Student: The target is a DUF2018 domain-containing protein from Campylobacter, possibly just one domain of it: MDLQIQKCIDLLNRYKDELTYEQYKQNLSIIGNSAIEGMYLDEEDIFDLIRIDRGEDSEDIMNEKLRAWGVK

The starting binder is a nanobody: EVQLVESGGGLVQPGGSLRLSCAASGVTSSNNDMGWFRQAPGKGREFVATHLRFIGRPRTNYADSVKGRFTISRDNAGNSVYLQMNSLRAEDTAVYYCLFYRRGGLPEPESYEYWGQGTQVTVSS

Folding the sequences together gives this model.
Amino acid sequence: MDLQIQKCIDLLNRYKDELTYEQYKQNLSIIGNSAIEGMYLDEEDIFDLIRIDRGEDSEDIMNEKLRAWGVK
Amino acid sequence: EVQLVESGGGLVQPGGSLRLSCAASGVTSSNNDMGWFRQAPGKGREFVATHLRFIGRPRTNYADSVKGRFTISRDNAGNSVYLQMNSLRAEDTAVYYCLFYRRGGLPEPESYEYWGQGTQVTVSS
């Protein structure tokens, strides 16, 4: 088992009680599919998934990252 | 320590194409983003293109002035970024800089910016 994948799953599980079953399963699928493609998620990615599950707009989260680049 | 090596600059006629490359070494994680800025004579450094990773998926953004003409891409390992520049114009003349941005978060809260030395692109007939 890849240690980075397990770290992501462990972090996601800390928030499992806040998620619907469908949200949790989808987040697991995203973690797994990204790893198959060779793109391992990190802790920031897991927190972003939780923010989206809480109802935040993914475009707003993306705009925060672009603002750090100095892109407007 | 991340080090960046840019290449691919040069002299080209209007309407021509160039492909810039930036190779990052000393990278210890995949938790990073890369992109391109440029600085024309007498002007400030301006954003050109970025290749961000958002929840395992690439997201690209371009300055309006290059949209549709420039394409940013990244190799499978994620340590090199490329800028394909098509339909070049005189106003694209600048020193192009590669930026490597390590995202802040857990376990390291601070973000880090690394800039390349720059590569000159000159569009002139």

Where does it sit?

Tutor: On a mostly helical surface with adjoining loops. These structures and binding effects are computed, not measured, and may be mistaken. Numbering runs sequentially along each chain, without an antibody scheme. Each variant is compared with the working design, the best so far, which changes only when mutations are kept.

Student: Binder Ile55 in CDR2 touches target Asp48 and Leu49, and its backbone hydrogen-bonds to Asp45. Binder Leu106 in CDR3 touches target Glu43 and Phe47. Is Ile55 to Gln with Leu106 to Met predicted to bind more strongly?

Tutor: No, it appears to bind more weakly. Gln55 retains only target Leu49, and Met106 meets target Lys7 instead of its old partners. Lost packing may be responsible, but neither mutation can be singled out.

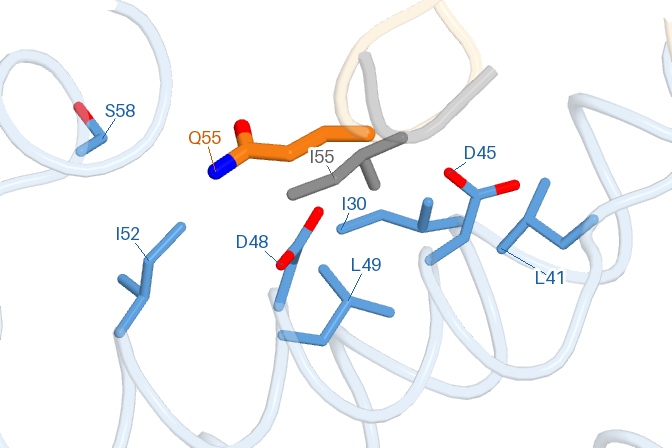
Ile55 to Gln near target Asp45, Asp48 and Leu49, with the old side chain gray, the new one orange and target residues blue. In every panel, a dashed line is a polar contact in that particular model; the description keeps to bonds found in a majority of the models.

Student: Binder Gly35 in CDR1 grazes target Trp69, while Pro107 in CDR3 has no steady contact. Should I worry about Gly35 to Asp with Pro107 to Asn?

Tutor: Yes, binding is predicted to worsen. Asn107 hydrogen-bonds to target Lys7, and Asp35 lies against Trp69, which loses binder Thr50. Burying a charge could be costly, as could losing proline's rigidity.

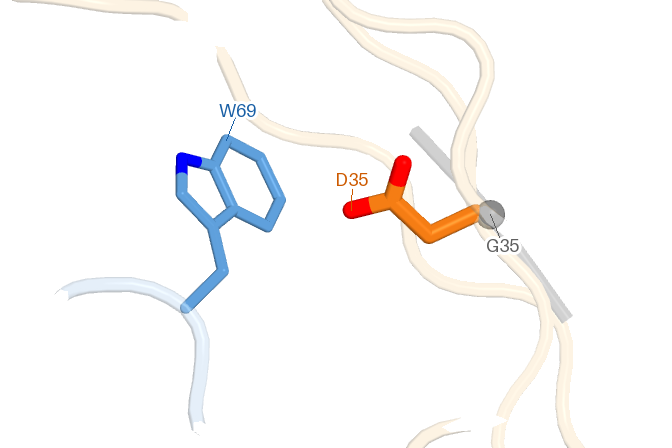
Gly35 to Asp beside target Trp69.

Student: Back at binder Ile55, against target Asp45, Asp48 and Leu49, does Ile55 to Phe help or hurt?

Tutor: It hurts the predicted binding. The ring keeps those partners and adds target Leu41 and Ile52, but binder Phe54 loses target Asp48. The extra bulk may disturb its neighbor.

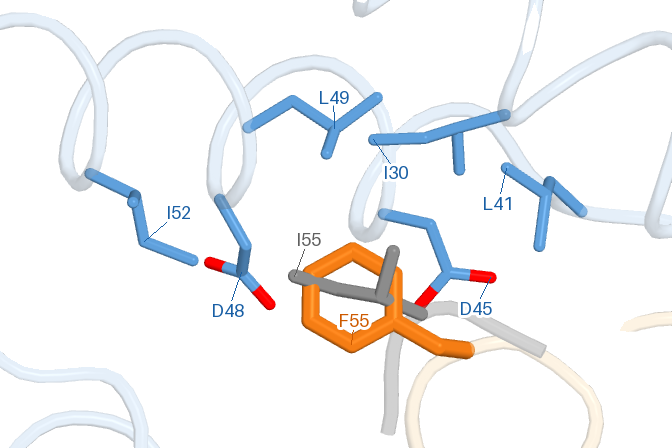
Ile55 to Phe among target Leu41, Asp45, Asp48, Leu49 and Ile52.

Student: Binder Gly56 in CDR2 brushes target Ser34, Met39, Leu41 and Asp45. Does Gly56 to Lys improve complementarity?

Tutor: No, predicted binding worsens sharply. The complex has no reliable modelled arrangement, so contacts cannot explain it. Perhaps a long side chain has no room here.

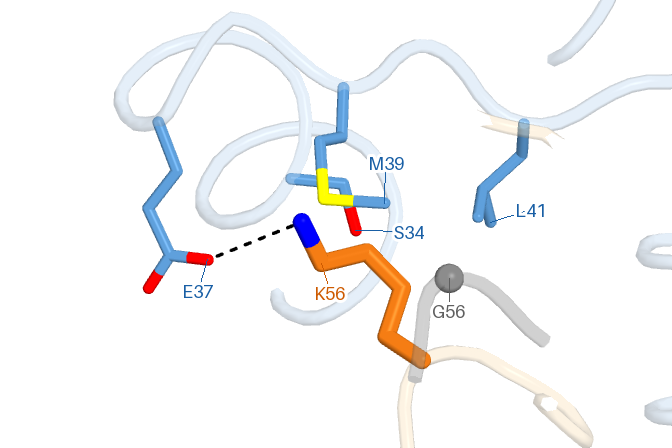
Gly56 to Lys near target Ser34, Glu37, Met39 and Leu41.

Student: Binder Arg103 in CDR3 forms salt bridges with target Asp42, Glu44 and Asp45, though it sits near positive Lys65. Is Arg103 to Leu predicted to bind more strongly?

Tutor: No, it appears weaker. Leucine only skims Glu44. Pairing with that acidic cluster probably outweighs any repulsion from Lys65.

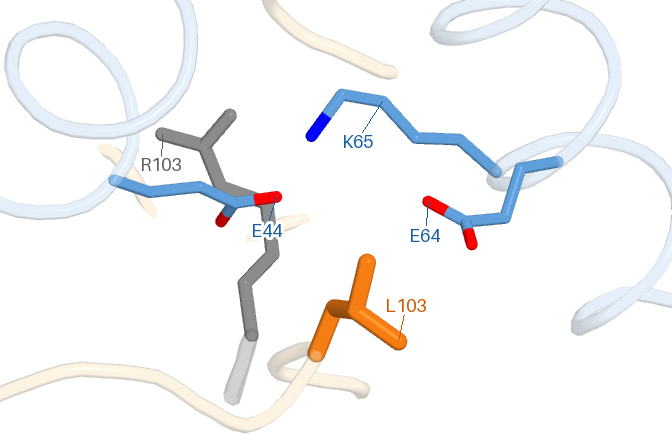
Arg103 to Leu near target Glu44 and Lys65, with the old binder laid onto the new pose.

Student: Binder Glu113 in CDR3 has no lasting target contact. Might Glu113 to Phe wreck binding?

Tutor: No, it is predicted to enhance it, so we keep it. Phe113 rests against target Trp69. An aromatic partner likely helps bury that tryptophan, and removing a negative charge may suit this acidic target.

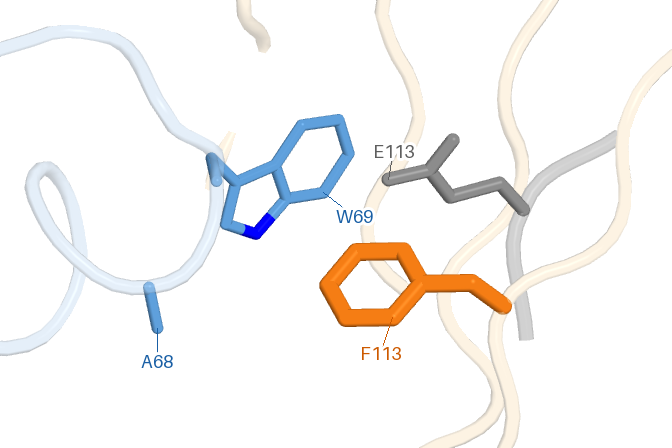
Glu113 to Phe beside target Ala68 and Trp69.

Student: Binder Asp33 in CDR1 and Tyr101 in CDR3 both touch target Trp69. Does Asp33 to Lys with Tyr101 to Asn help or hurt?

Tutor: It hurts, by prediction. Both still touch Trp69, and Lys33 pairs with target Glu44 while pressing against Lys65. However, binder Leu52 loses Trp69 and binder Arg103 loses its bridge to target Asp45. Competing positive charges or the missing ring could each contribute.

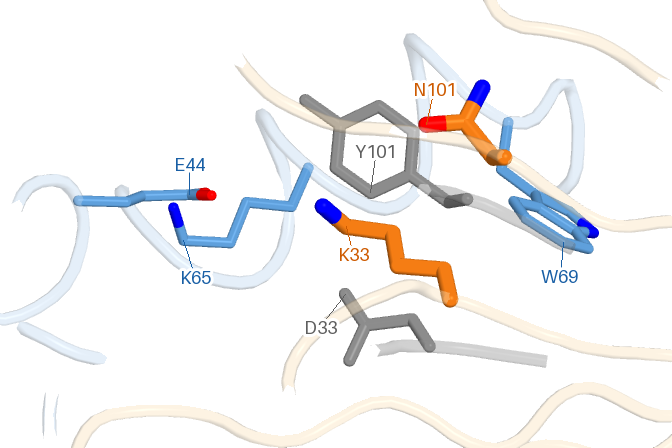
Asp33 to Lys and Tyr101 to Asn near target Glu44, Lys65 and Trp69.

Student: Binder Phe113 now lies against target Trp69. Does Phe113 to Leu improve the fit?

Tutor: No, modelled binding worsens. Leucine still reaches Trp69, which suggests that a broad, flat ring offers more than hydrophobicity alone.

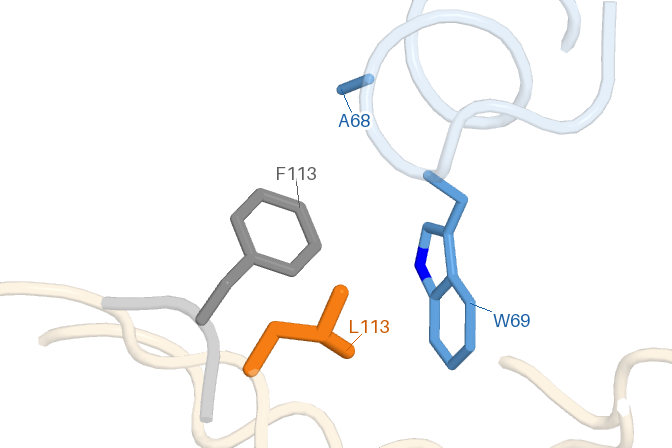
Phe113 to Leu beside target Ala68 and Trp69.

Student: Binder Gly56 lightly touches target Met39, Leu41 and Asp45. Is Gly56 to Arg predicted to bind more strongly?

Tutor: No, it appears much weaker. Arg56 reaches target Ile30 and Asn33, hydrogen-bonds to Ser34 and pairs with Glu37. But binder Arg57 loses Glu37, binder Ile55 loses its bond to target Asp45, and binder Leu52 leaves target Met62. Accommodating arginine seems to unsettle the loop.

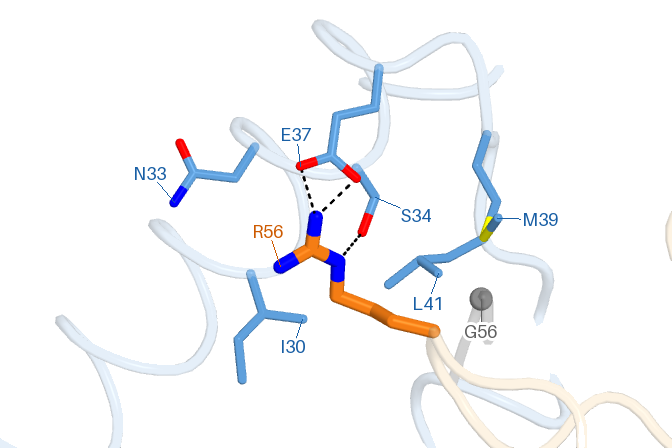
Gly56 to Arg near target Ile30, Asn33, Ser34 and Glu37.

Student: Binder Arg57 in CDR2 makes a salt bridge with target Glu37. Should Arg57 to Ile worry me?

Tutor: Yes, binding is predicted to weaken. Isoleucine finds no steady partner, and losing the charge pair is the likely cost.

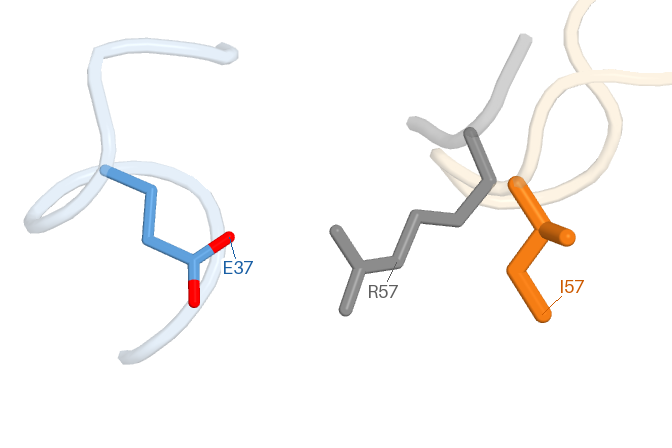
Arg57 to Ile near target Glu37.

Student: Binder Leu99 in CDR3 leans on target Trp69. Does Leu99 to Thr help or hurt?

Tutor: The prediction is that it hurts. Threonine still touches Trp69 but, being smaller and more polar, probably covers it less well. Binder Arg103 also trades target Asp42 and Asp45 for Asp48.

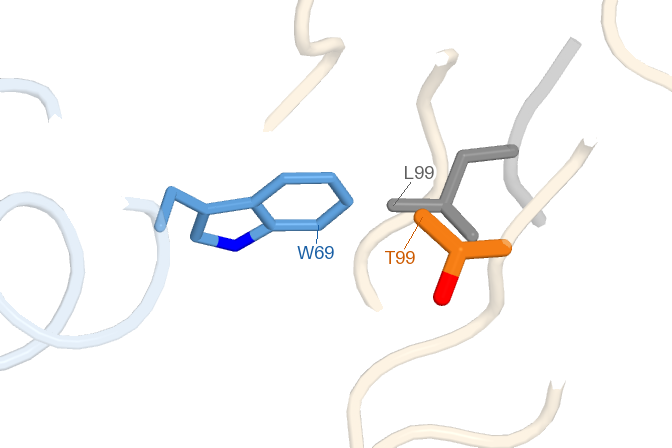
Leu99 to Thr beside target Trp69.

Student: With binder Gly56 just skirting target Met39, Leu41 and Asp45, does Gly56 to Asn improve complementarity?

Tutor: No, computed binding worsens, though less than with lysine or arginine. Asn56 hydrogen-bonds to target Ser34, but binder Arg57 again loses target Glu37. All these replacements suggest the loop needs glycine's smallness or backbone freedom.

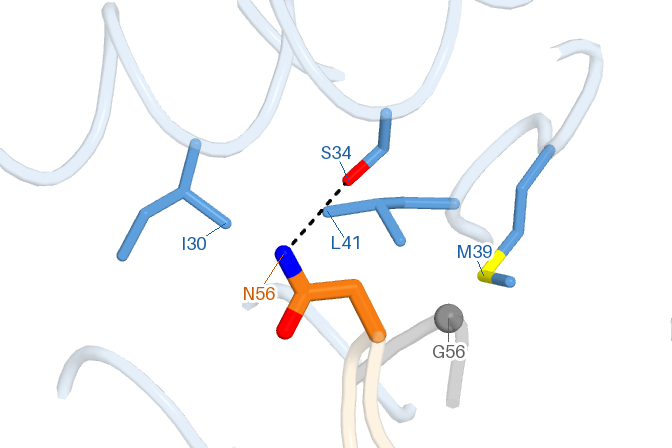
Gly56 to Asn near target Ser34, Met39 and Leu41.

Student: Binder Phe54 in CDR2 nestles among target Asp48, Ser58, Ile61, Met62 and Lys65. Is Phe54 to Ile predicted to bind more strongly?

Tutor: No, it appears comparable, so Phe54 stays. Isoleucine retains Ile61, Met62 and Lys65, and the pose shifts. Binder Asp33 gains a salt bridge to Lys65, perhaps offsetting lost links to target Asp45 and Glu37.

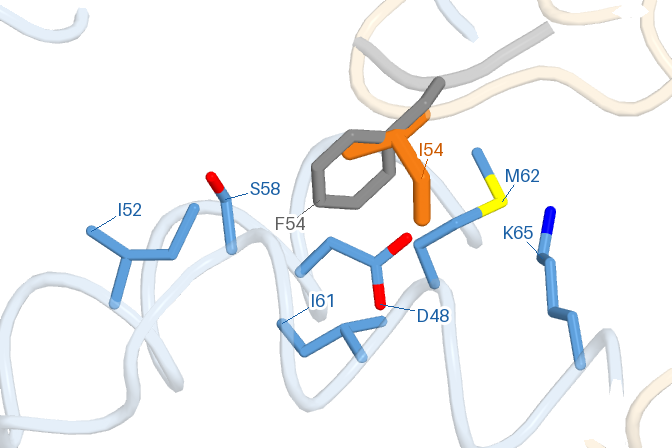
Phe54 to Ile among target Asp48, Ser58, Ile61, Met62 and Lys65.

Student: Binder Asn31 in CDR1 hydrogen-bonds to target Asp42, and Thr50 in CDR2 touches target Trp69. Could Asn31 to Lys with Thr50 to Val damage binding?

Tutor: No, predicted binding improves, and both are kept. Lys31 lies against target Tyr40, while Val50 stays on Trp69, although binder Asp33 and Leu52 lose that contact. Positive charge may suit the nearby acids, and valine the nonpolar ring, but this variant cannot divide the credit.

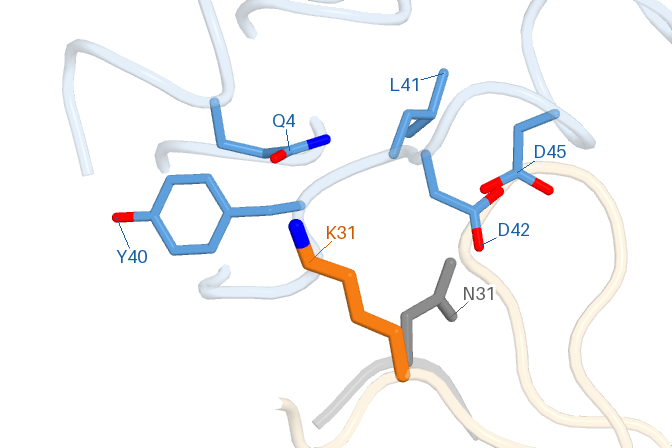
Asn31 to Lys near target Tyr40, Asp42 and Asp45.

Student: Binder Arg57 pairs with target Glu37 and now touches Met39. Does Arg57 to Tyr help or hurt?

Tutor: It is expected to hurt. Tyrosine keeps Met39 and hydrogen-bonds to Glu37. Together with the isoleucine result, that suggests the charge itself matters.

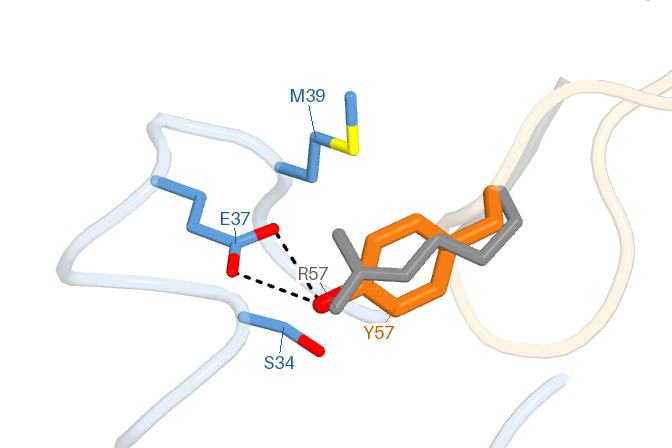
Arg57 to Tyr near target Glu37 and Met39.

Student: Binder Gly35 grazes target Trp69, and Leu52 in CDR2 touches target Met62. Does Gly35 to Ile with Leu52 to Trp improve the fit?

Tutor: No, predicted binding falls steeply. Trp52 spreads over target Met62, Lys65, Leu66 and Trp69, but Ile35 makes no stable contact, and the binder's framework Phe37 loses Trp69. Crowding from either mutation is plausible.

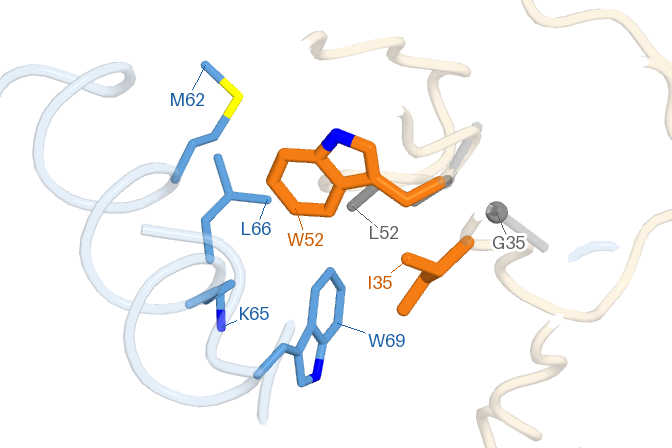
Leu52 to Trp and Gly35 to Ile near target Met62, Lys65, Leu66 and Trp69, with the old binder laid onto the new pose.

Student: In this working design, binder Phe113 touches target Ala68 as well as Trp69. Is Phe113 to Leu predicted to bind more strongly here?

Tutor: No, it appears far weaker. Leucine keeps Trp69 but misses Ala68. The ring's broader coverage seems to count for even more in this background.

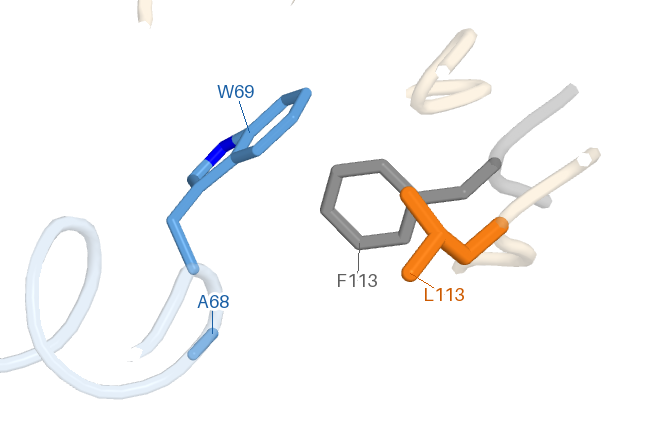
Phe113 to Leu near target Ala68 and Trp69.

Student: Binder Gly104 in CDR3 has no regular target contact. Should I be nervous about Gly104 to Arg?

Tutor: No, it should enhance predicted binding, and we keep it. Arg104 rests against target Glu44 and Phe47, and its backbone hydrogen-bonds with Glu44. It probably anchors the loop, while its charge complements the acidic surroundings without forming a salt bridge.

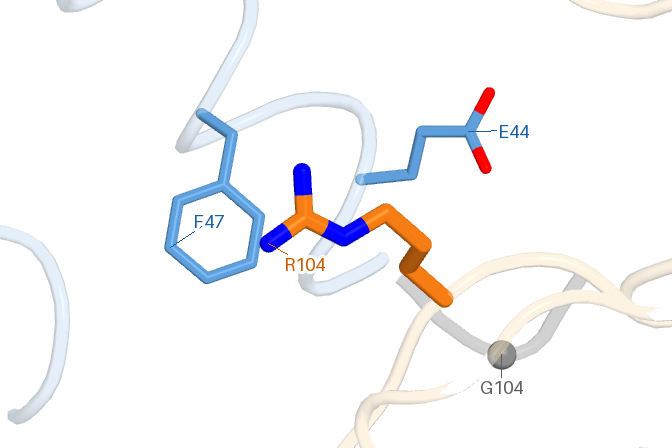
Gly104 to Arg beside target Glu44 and Phe47.

Student: Binder Lys31 now lies against target Asp42. Does reverting Lys31 to Asn help or hurt?

Tutor: It hurts modelled binding. Asparagine still touches Asp42 and hydrogen-bonds to target Tyr40's backbone, but binder Ile55 and Gly56 lose some contact with target Asp45. This supports lysine's own contribution, plausibly through its charge.

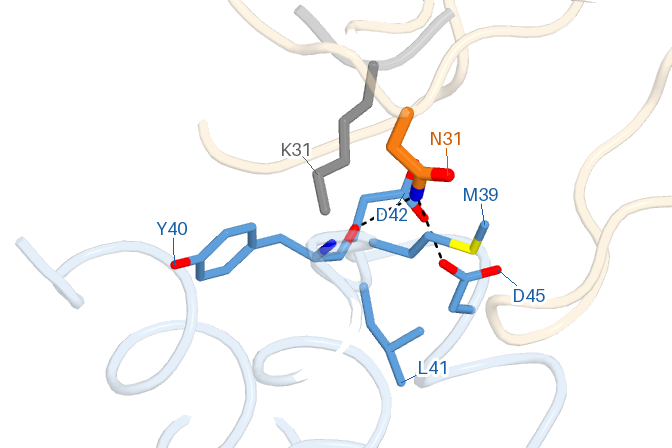
Lys31 to Asn near target Tyr40, Asp42 and Asp45.

Student: Which design comes out best?

Tutor: The one carrying Asn31 to Lys, Thr50 to Val, Gly104 to Arg and Glu113 to Phe. It is predicted to bind far better than the start, with a confidently modelled interface: EVQLVESGGGLVQPGGSLRLSCAASGVTSSKNDMGWFRQAPGKGREFVAVHLRFIGRPRTNYADSVKGRFTISRDNAGNSVYLQMNSLRAEDTAVYYCLFYRRRGLPEPESYFYWGQGTQVTVSS

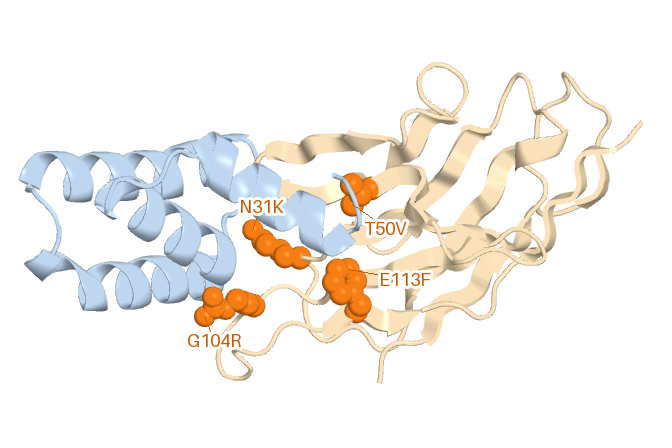
The final complex, with the target pale blue, the binder pale orange and side chains that differ from the start as orange spheres.

Student: What does this target want from a binder?

Tutor: The predictions favor a hydrophobic enclosure for target Trp69, built from binder Phe37, Phe47, Val50, Leu99, Tyr101 and Phe113, with a ring preferred at 113. They also favor positive charges by the target's acids: binder Lys31 by Asp42, Arg57 by Glu37, Arg103 by Asp42, Glu44 and Asp45, and Arg104 by Glu44.

In CDR2, they favor Ile55 against target Leu49, glycine at 56, and a hydrophobic residue at 54 against target Ile61 and Met62, where phenylalanine and isoleucine fare alike.

They disfavor neutralizing binder Arg57 or Arg103, shrinking Leu99 or Phe113, and enlarging Ile55 or Gly56. Enlarging Gly35 or Leu52 is also suspect, though the evidence comes only from paired mutations. New contacts that displace established ones tend to bring no predicted gain.